Researcher: The target is a VOC domain-containing protein: MAVRPAVHLAIPVDDLSAARRFYGGVLGLDEGRSTDHWIDWNLHGHQLVTHLAADRGSRQLSEVDGHPVPIPHFGLLLPVEQFHALADRLRAAGTDFVLPPYRRYPGQPAEQWTMFFHDPAGNALEFKAFLDQSQVFAR

The starting nanobody, numbered sequentially like the target, is: EVQLVESGGGLVQPGRSLTLSCAASGSSIEYKFMGWYRQAPGKQRELVAAIIGEKTKYADSVKGRFTISRDNAKNSIYLQMNSLRPEDTALYYCARWGNILTGNDYWGQGTQVTVSS

The two are predicted to dock like this:
């Protein structure tokens, strides 16, 4: 079968066991190959790699819809039901939220649920759900 | 395919103890969320105990009486239930969080615990 294009993203972590508990346990992602220094994760067909590293990257903030959000960040666009299911898991797991779930751009075409949180290494994640899927790439 | 099979339920007198077991097959439970839920007649299903990585969580109603544990070598979790009360009567389910992106968690068929004189 031909390989469809997918994202490859490598992020730094400081503890591979903590990465497994979060990405494998809380998010439930399938683990791929690993070594003593990195672990591959199947993020909905995209390859996320947690690399053991000393430098965990930038602490920059940017403002979106009146809220400071960390950059860089990564994540997925989810159906609304899956977004709320993830939010419930993150609350149950005691996750470090930067912005707990809220509705961005209320009443507008781009209205969306969004949340920002850190993994155990301080990498920023954003998951979001558009109320209207046709708006994902609208102009 | 992940399967969860509970065992160890039964009829017990108040104040006694019971151990529930949940054997998982199809994939390792290491690092996965595993939990015990219960549902009494006419009530909503509620989380009783969970193990997430190295951390455990308990419903307030069972704290100090129930203990969840994990045995990765046997691919199993357990619920030790001490000082049982009539209000602990319920169908007890083992559960594992699935991949959040596929939407399905895994559930056993349940094992009945009845606490009665």
């Amino acid at each position: 079968m031909a390989v469809r294009p997918a994202v490859h993203l490598a992020i730094p972590v400081d503890d591979l066991s903590a990465a497994r508990r979060f990405y494998g346990g809380v998010l439930g992602l399938d683990e791929g190959r690993s070594t003593d220094h990195w672990i591959d994760w199947n993020l909905h067909g995209h390859q996320l790699v947690t690399h053991l590293a000393a430098d965990r990257g930038s602490r920059q903030l940017s403002e979106v819809d009146g809220h400071p959000v960390p950059i860089p960040h990564f994540g997925l666009l989810l159906p609304v039901e899956q977004f709320h299911a993830l939010a419930d898991r993150l609350r149950a797991a005691g996750t470090d939220f930067v912005l707990p779930p809220y509705r961005r751009y209320p009443g507008q075409p781009a209205e969306q649920w969004t949340m920002f949180f850190h993994d155990p290494a301080g990498n920023a994640l954003e998951f979001k759900a558009f109320l209207d899927q046709s708006q994902v790439f609208a102009r | 395919e992940v399967q969860l099979v509970e065992s160890g339920g039964g009829l017990v007198q108040p104040g006694r103890s019971l151990t529930l077991s949940c054997a998982a097959s199809g994939s390792s439970i290491e690092y996965k969320f595993m939990g015990w839920y219960r549902q009494a007649p006419g009530k909503q299903r509620e989380l009783v105990a969970a193990i997430i990585g190295e951390k455990t969580k308990y419903a307030d109603s069972v704290k100090g009486r129930f203990t969840i544990s994990r045995d990765n070598a046997k691919n199993s979790i357990y619920l030790q239930m001490n000082s049982l009360r009539p209000e602990d009567t319920a169908l007890y389910y083992c559960a594992r969080w699935g991949n959040i992106l596929t939407g399905n968690d895994y559930w056993g068929q349940g094992t009945q615990v009845t606490v009665s004189s």

Modeller: Every structure and change in binding here is computed rather than measured.

Researcher: The first round puts valine in place of Ile100 in the binder's CDR3. Does that make a stronger binder or a weaker one?

Modeller: Neither; predicted binding is equivalent. Valine keeps the backbone hydrogen bond to target Leu27 and still lies against Leu27, Leu86 and Arg89. It loses only Ala85, apparently a dispensable contact. The starting design remains the baseline.

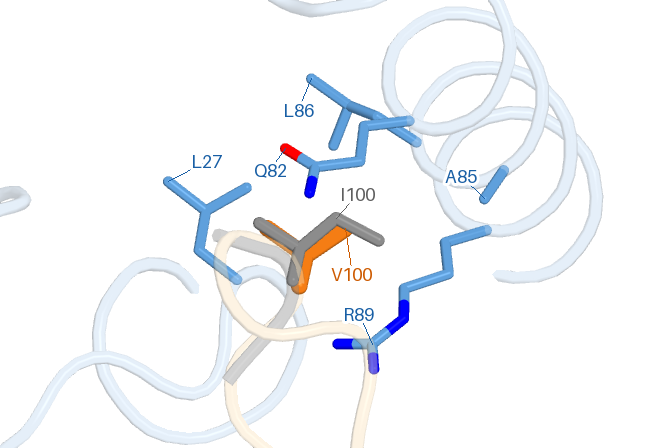
Valine (orange) in place of Ile100 (gray), with target Leu27, Ala85, Leu86 and Arg89 in blue. Throughout, dashed lines are the polar contacts of just the one model drawn; a bond that most other predictions lack is treated as absent in the text.

Researcher: With tyrosine in place of Lys32 and phenylalanine in place of both Trp97 and Ile100, does it bind less or more avidly?

Modeller: More avidly, by prediction, so this becomes the baseline. Phe100 keeps the backbone bond and newly reaches target Leu29, Leu78 and Phe127, a hydrophobic pocket suited to an aromatic ring. Tyr32 loses lysine's hydrogen bond to target Gly24, and Phe97 only grazes the surface. Elsewhere, binder Tyr31 gains a hydrogen bond to target Ser17. This round alone cannot apportion credit.

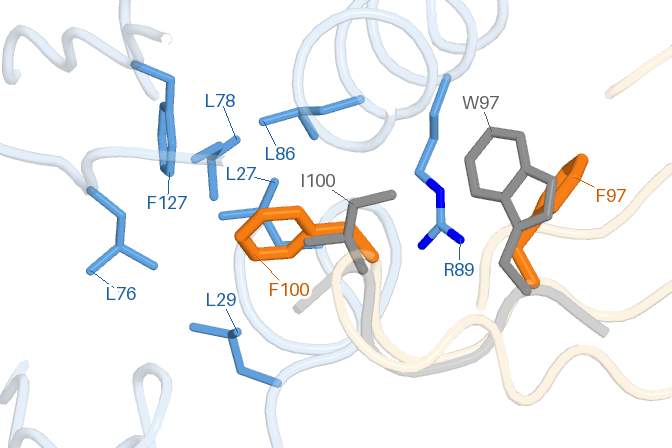
Phenylalanine in place of Ile100 and Trp97, with target Leu29, Leu78, Arg89 and Phe127.

Researcher: Is tryptophan in place of Asn99 in CDR3 an upgrade?

Modeller: No, a large predicted downgrade. Asn99 hydrogen-bonds to the backbone of Gly28 in a target loop, where a bulky ring may not fit. The variant has no reliable pose to confirm that.

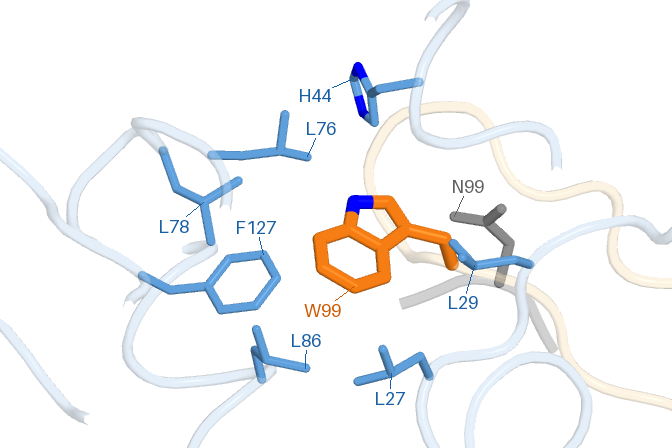
Tryptophan in place of Asn99, with target Leu27, Leu29 and His44.

Researcher: Suppose tryptophan goes in place of Phe100. What happens to binding?

Modeller: It is expected to weaken sharply. The modelled complex is uncertain, but the double ring may be too large for the pocket that accommodates phenylalanine.

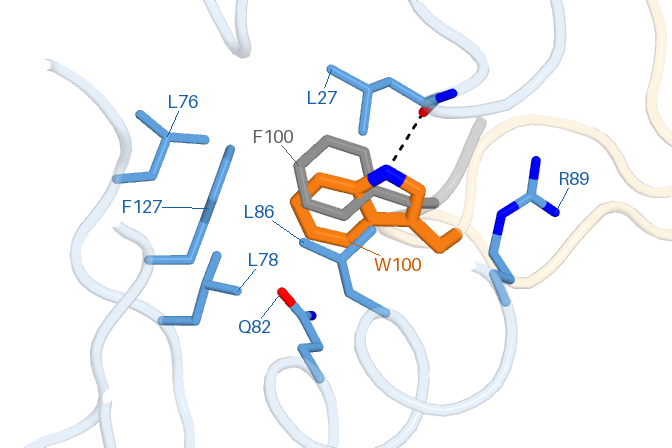
Tryptophan in place of Phe100, with target Leu27, Leu78, Leu86 and Phe127.

Researcher: Take tryptophan in place of Tyr31, leucine in place of Phe100 and serine in place of Asp105. Is that going to bind worse?

Modeller: Yes, far worse in the prediction, with no dependable structure. In the baseline, Tyr31 hydrogen-bonds to target Ser17, Phe100 fills the pocket, and Asp105 forms a salt bridge with target Arg89 that neutral serine cannot make. Any of these swaps could be responsible.

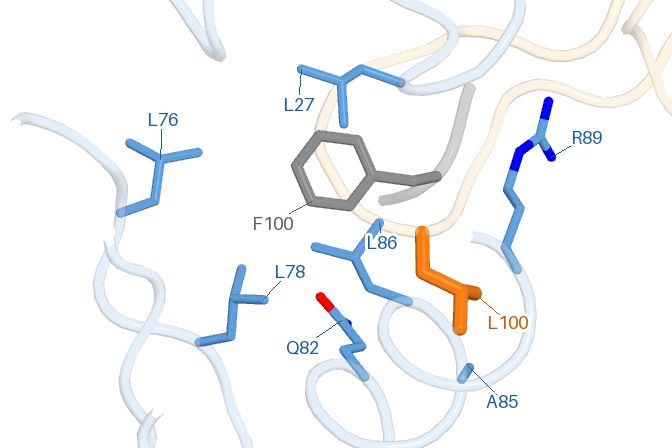
Leucine in place of Phe100, with target Leu27, Leu78 and Leu86.

Researcher: What would you expect from tyrosine in place of Phe33 in CDR1?

Modeller: Much weaker predicted binding. Phe33 nestles against target Val26, Arg89, Ala92 and Ala93. An added hydroxyl may crowd this largely nonpolar patch, though the variant's placement is unresolved.

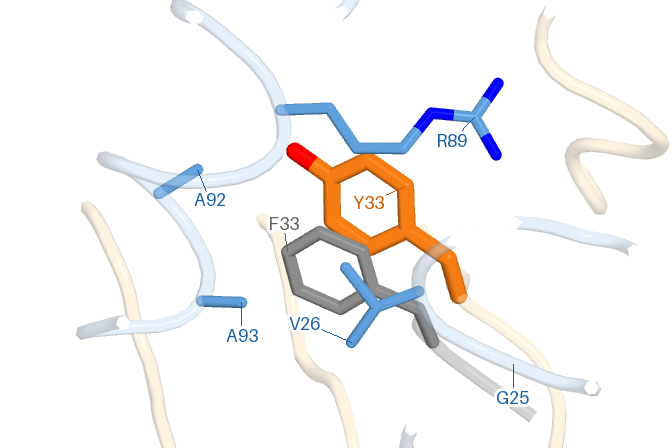
Tyrosine in place of Phe33, with target Val26, Arg89, Ala92 and Ala93.

Researcher: Is the binder stronger or weaker with isoleucine back in place of Phe100?

Modeller: Much weaker, as modelled. Isoleucine loses target Leu29, Leu78 and Phe127, and here also the backbone bond to Leu27. This isolates one of the second round's swaps and suggests that the ring's reach matters, at least alongside binder Tyr32 and Phe97.

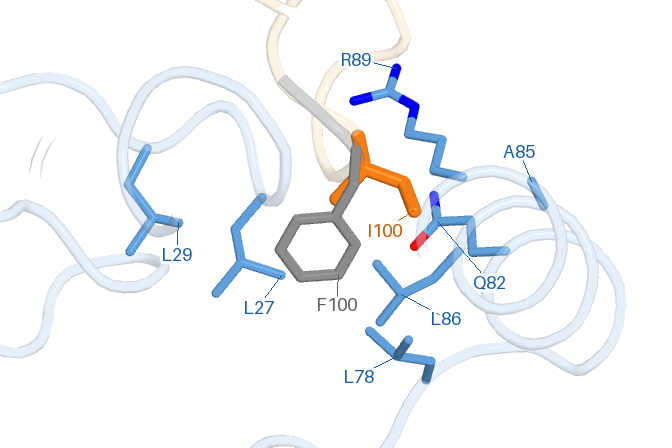
Isoleucine in place of Phe100, with target Leu27, Leu29, Leu78 and Leu86.

Researcher: Does asparagine in place of Leu101 in CDR3 make binding less or more avid?

Modeller: Far less avid, by prediction. Leu101 rests against target His44 while its backbone hydrogen-bonds to Gln82. A polar amide probably replaces that packing poorly, although there is no trustworthy pose to inspect.

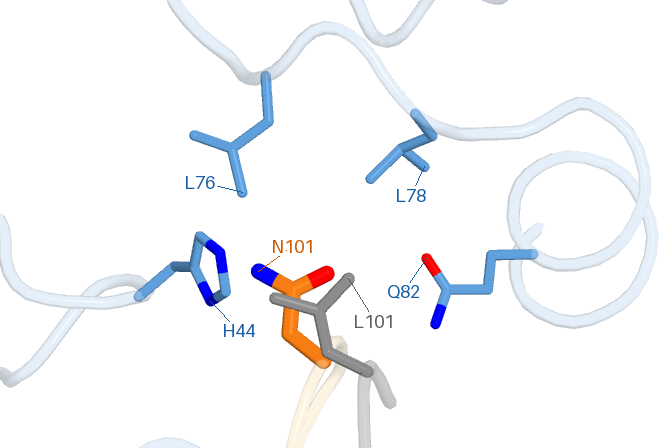
Asparagine in place of Leu101, overlaid on the baseline pose, with target His44, Leu76 and Gln82.

Researcher: Is it an upgrade to combine isoleucine in place of Phe33, valine in place of Ile52 and glutamate in place of Gly98?

Modeller: No, a steep computed downgrade, with the arrangement left uncertain. Binder Phe33 and Ile52 both touch target Val26, and Gly98's backbone hydrogen-bonds to target Arg89. Smaller side chains might loosen the packing, or glutamate might distort CDR3; these possibilities cannot be separated.

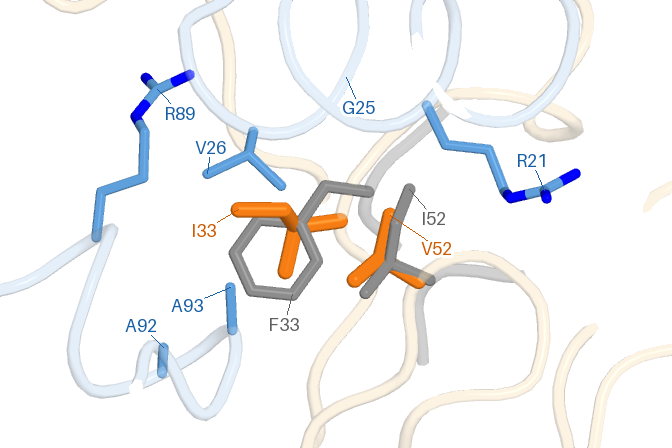
Isoleucine in place of Phe33 and valine in place of Ile52, with target Arg21, Val26 and Arg89.

Researcher: Suppose alanine goes in place of Asn99. What follows?

Modeller: Predicted binding falls greatly, and no convincing complex emerges. Since both small and large replacements fare badly, asparagine's hydrogen bond to target Gly28 probably matters more than size alone.

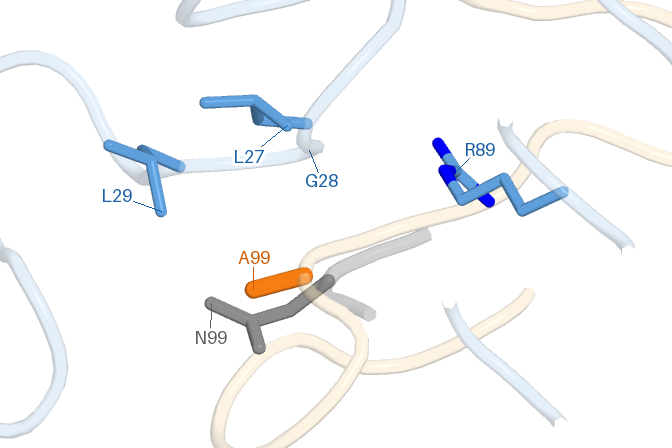
Alanine in place of Asn99, with target Leu27, Gly28 and Leu29.

Researcher: Will it bind worse with alanine in place of Gly53 in CDR2?

Modeller: Yes, far worse, as computed. Gly53 only brushes target Arg21, and the variant cannot be placed reliably, so contacts do not explain this. The loop may need a backbone shape that favors glycine.

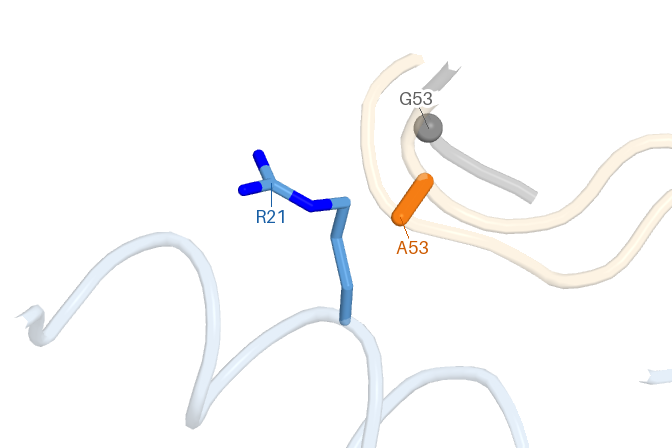
Alanine in place of Gly53, overlaid on the baseline pose, with target Arg21.

Researcher: What should asparagine in place of Lys57, also in CDR2, do to binding?

Modeller: It is predicted to strengthen it, and the swap joins the baseline. Lysine merely leans on target Ala92, whereas asparagine also hydrogen-bonds to the backbone of Arg91 and Ala92. Its short amide seems suited to the exposed backbone at this helix end.

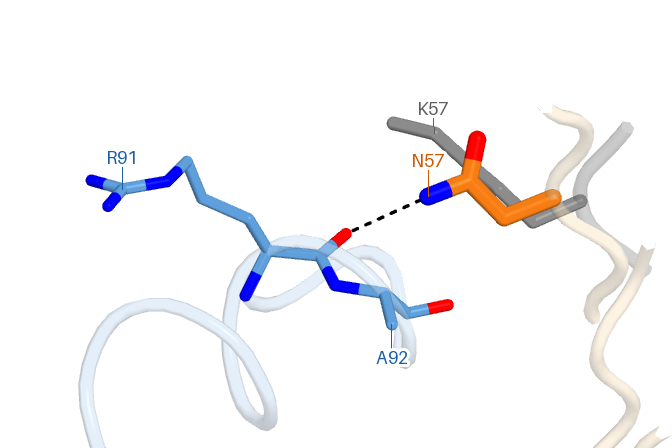
Asparagine in place of Lys57, with target Arg91 and Ala92.

Researcher: Consider aspartate in place of Gly53, isoleucine in place of Asn99 and tryptophan in place of Phe100. Stronger or weaker?

Modeller: Far weaker in the model. Trp100 reaches the pocket but lacks the backbone bond to target Leu27, Ile99 loses the hydrogen bond to target Gly28, and Asp53 finds no lasting partner. The lost bonds are a plausible cause, but no single swap can be blamed.

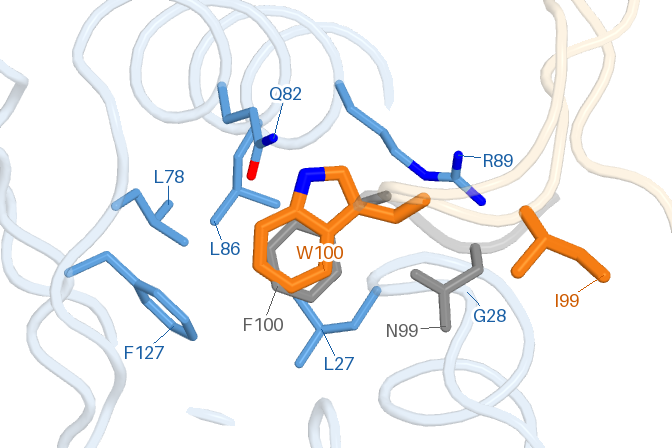
Tryptophan in place of Phe100 and isoleucine in place of Asn99, with target Leu27, Gly28 and Phe127.

Researcher: With leucine in place of Phe33, does it bind less or more avidly?

Modeller: More avidly, by prediction, making this the new baseline. Leu33 keeps target Arg89 and Ala93, gives up Val26 and Ala92, and gains a backbone-to-backbone hydrogen bond with Gly25. Binder Tyr32 now settles against target Gly25, and binder Ala50 against target Ala92. The smaller hydrophobic side chain may let the surfaces draw closer.

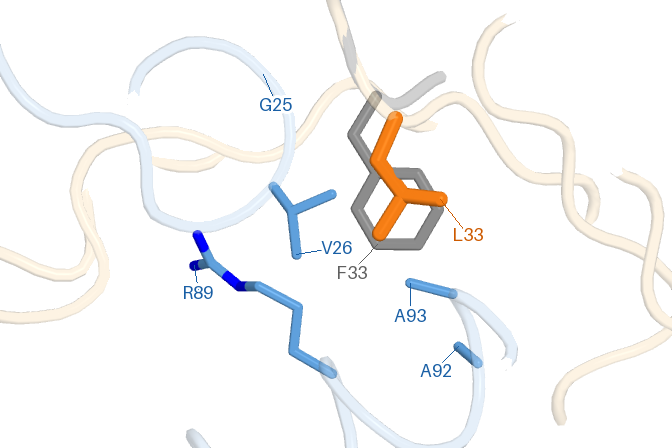
Leucine in place of Phe33, with target Gly25, Arg89 and Ala93.

Researcher: Is leucine in place of Gly103 in CDR3 an upgrade?

Modeller: More of a predicted sidegrade, so glycine stays. Leucine touches target Glu81 and Gln82 where glycine has no stable contact, but such polar neighbors probably offer it little.

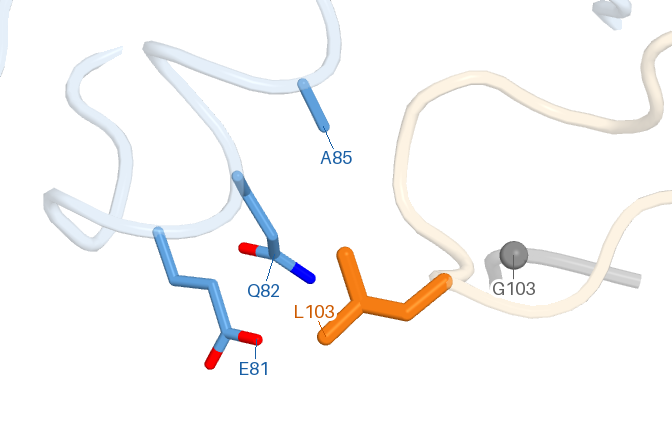
Leucine in place of Gly103, with target Glu81, Gln82 and Ala85.

Researcher: Suppose leucine goes in place of the adjacent Asn104. What happens?

Modeller: Little change in binding is expected. Neither residue consistently meets the target, which likely explains the tolerance. The baseline keeps asparagine.

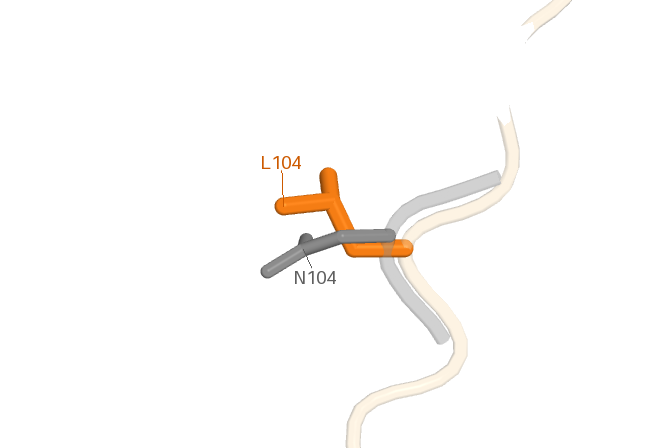
Leucine in place of Asn104, with no target residue near enough to draw.

Researcher: Is it going to bind worse with asparagine in place of Leu33?

Modeller: Yes, far worse by prediction. Although similar in size, polar asparagine probably cannot reproduce leucine's packing against target Arg89 and Ala93. Its own pose is too uncertain to tell.

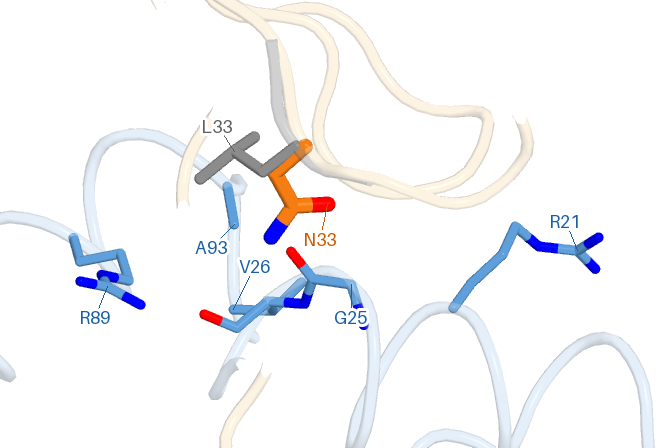
Asparagine in place of Leu33, overlaid on the baseline pose, with target Gly25, Arg89 and Ala93.

Researcher: What, if anything, would threonine in place of Tyr32 in CDR1 do?

Modeller: Probably nothing; computed binding is about level, and tyrosine stays. Threonine only skims target Gly25, while binder Leu33 loses its bond to that residue and binder Ala50 leaves target Ala92. Those contacts may therefore not be what gives Leu33 its advantage.

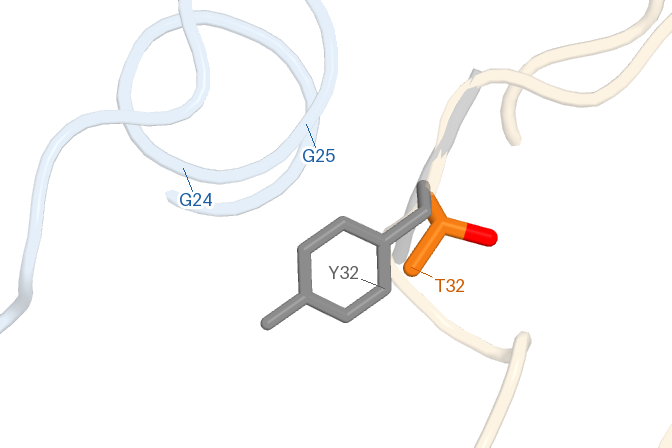
Threonine in place of Tyr32, with target Gly24 and Gly25.

Researcher: Which design is best overall?

Modeller: The one carrying Tyr32, Leu33, Asn57, Phe97 and Phe100. Its interface is confidently modelled, and it is predicted to bind far better than the start: EVQLVESGGGLVQPGRSLTLSCAASGSSIEYYLMGWYRQAPGKQRELVAAIIGEKTNYADSVKGRFTISRDNAKNSIYLQMNSLRPEDTALYYCARFGNFLTGNDYWGQGTQVTVSS

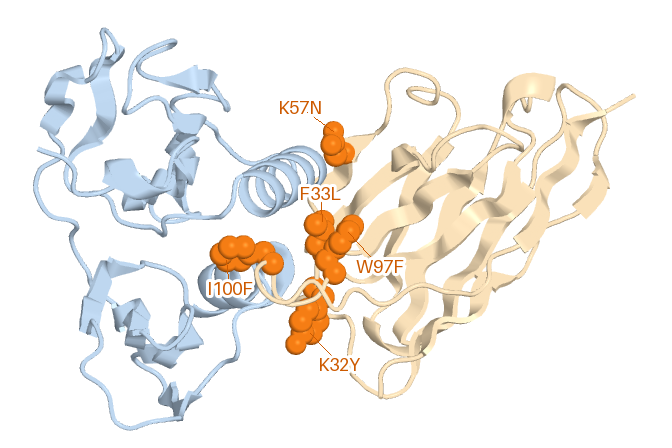
The final complex, with the target pale blue, the binder pale orange and the changed side chains as orange spheres.

Researcher: What does this target want from a binder?

Modeller: The predictions favor phenylalanine at binder position 100, filling the target pocket of Leu27, Leu29, Leu78, Leu86 and Phe127. On either side, they favor Asn99 bonding to target Gly28 and hydrophobic Leu101 against target His44 and Leu76. They also prefer a compact nonpolar leucine at 33, glycine at 53, and asparagine at 57 for the backbone of target Arg91 and Ala92. Binder Gly98 and Asp105 hold target Arg89, and binder Tyr31 and Ile52 meet target Arg21, though none of these four is tested alone.

Binder positions 32, 103 and 104 tolerate the individual swaps tried, without gain. The predictions argue against tryptophan or a return to isoleucine at 100, tyrosine or asparagine at 33, asparagine at 101, and replacing Asn99 or Gly53.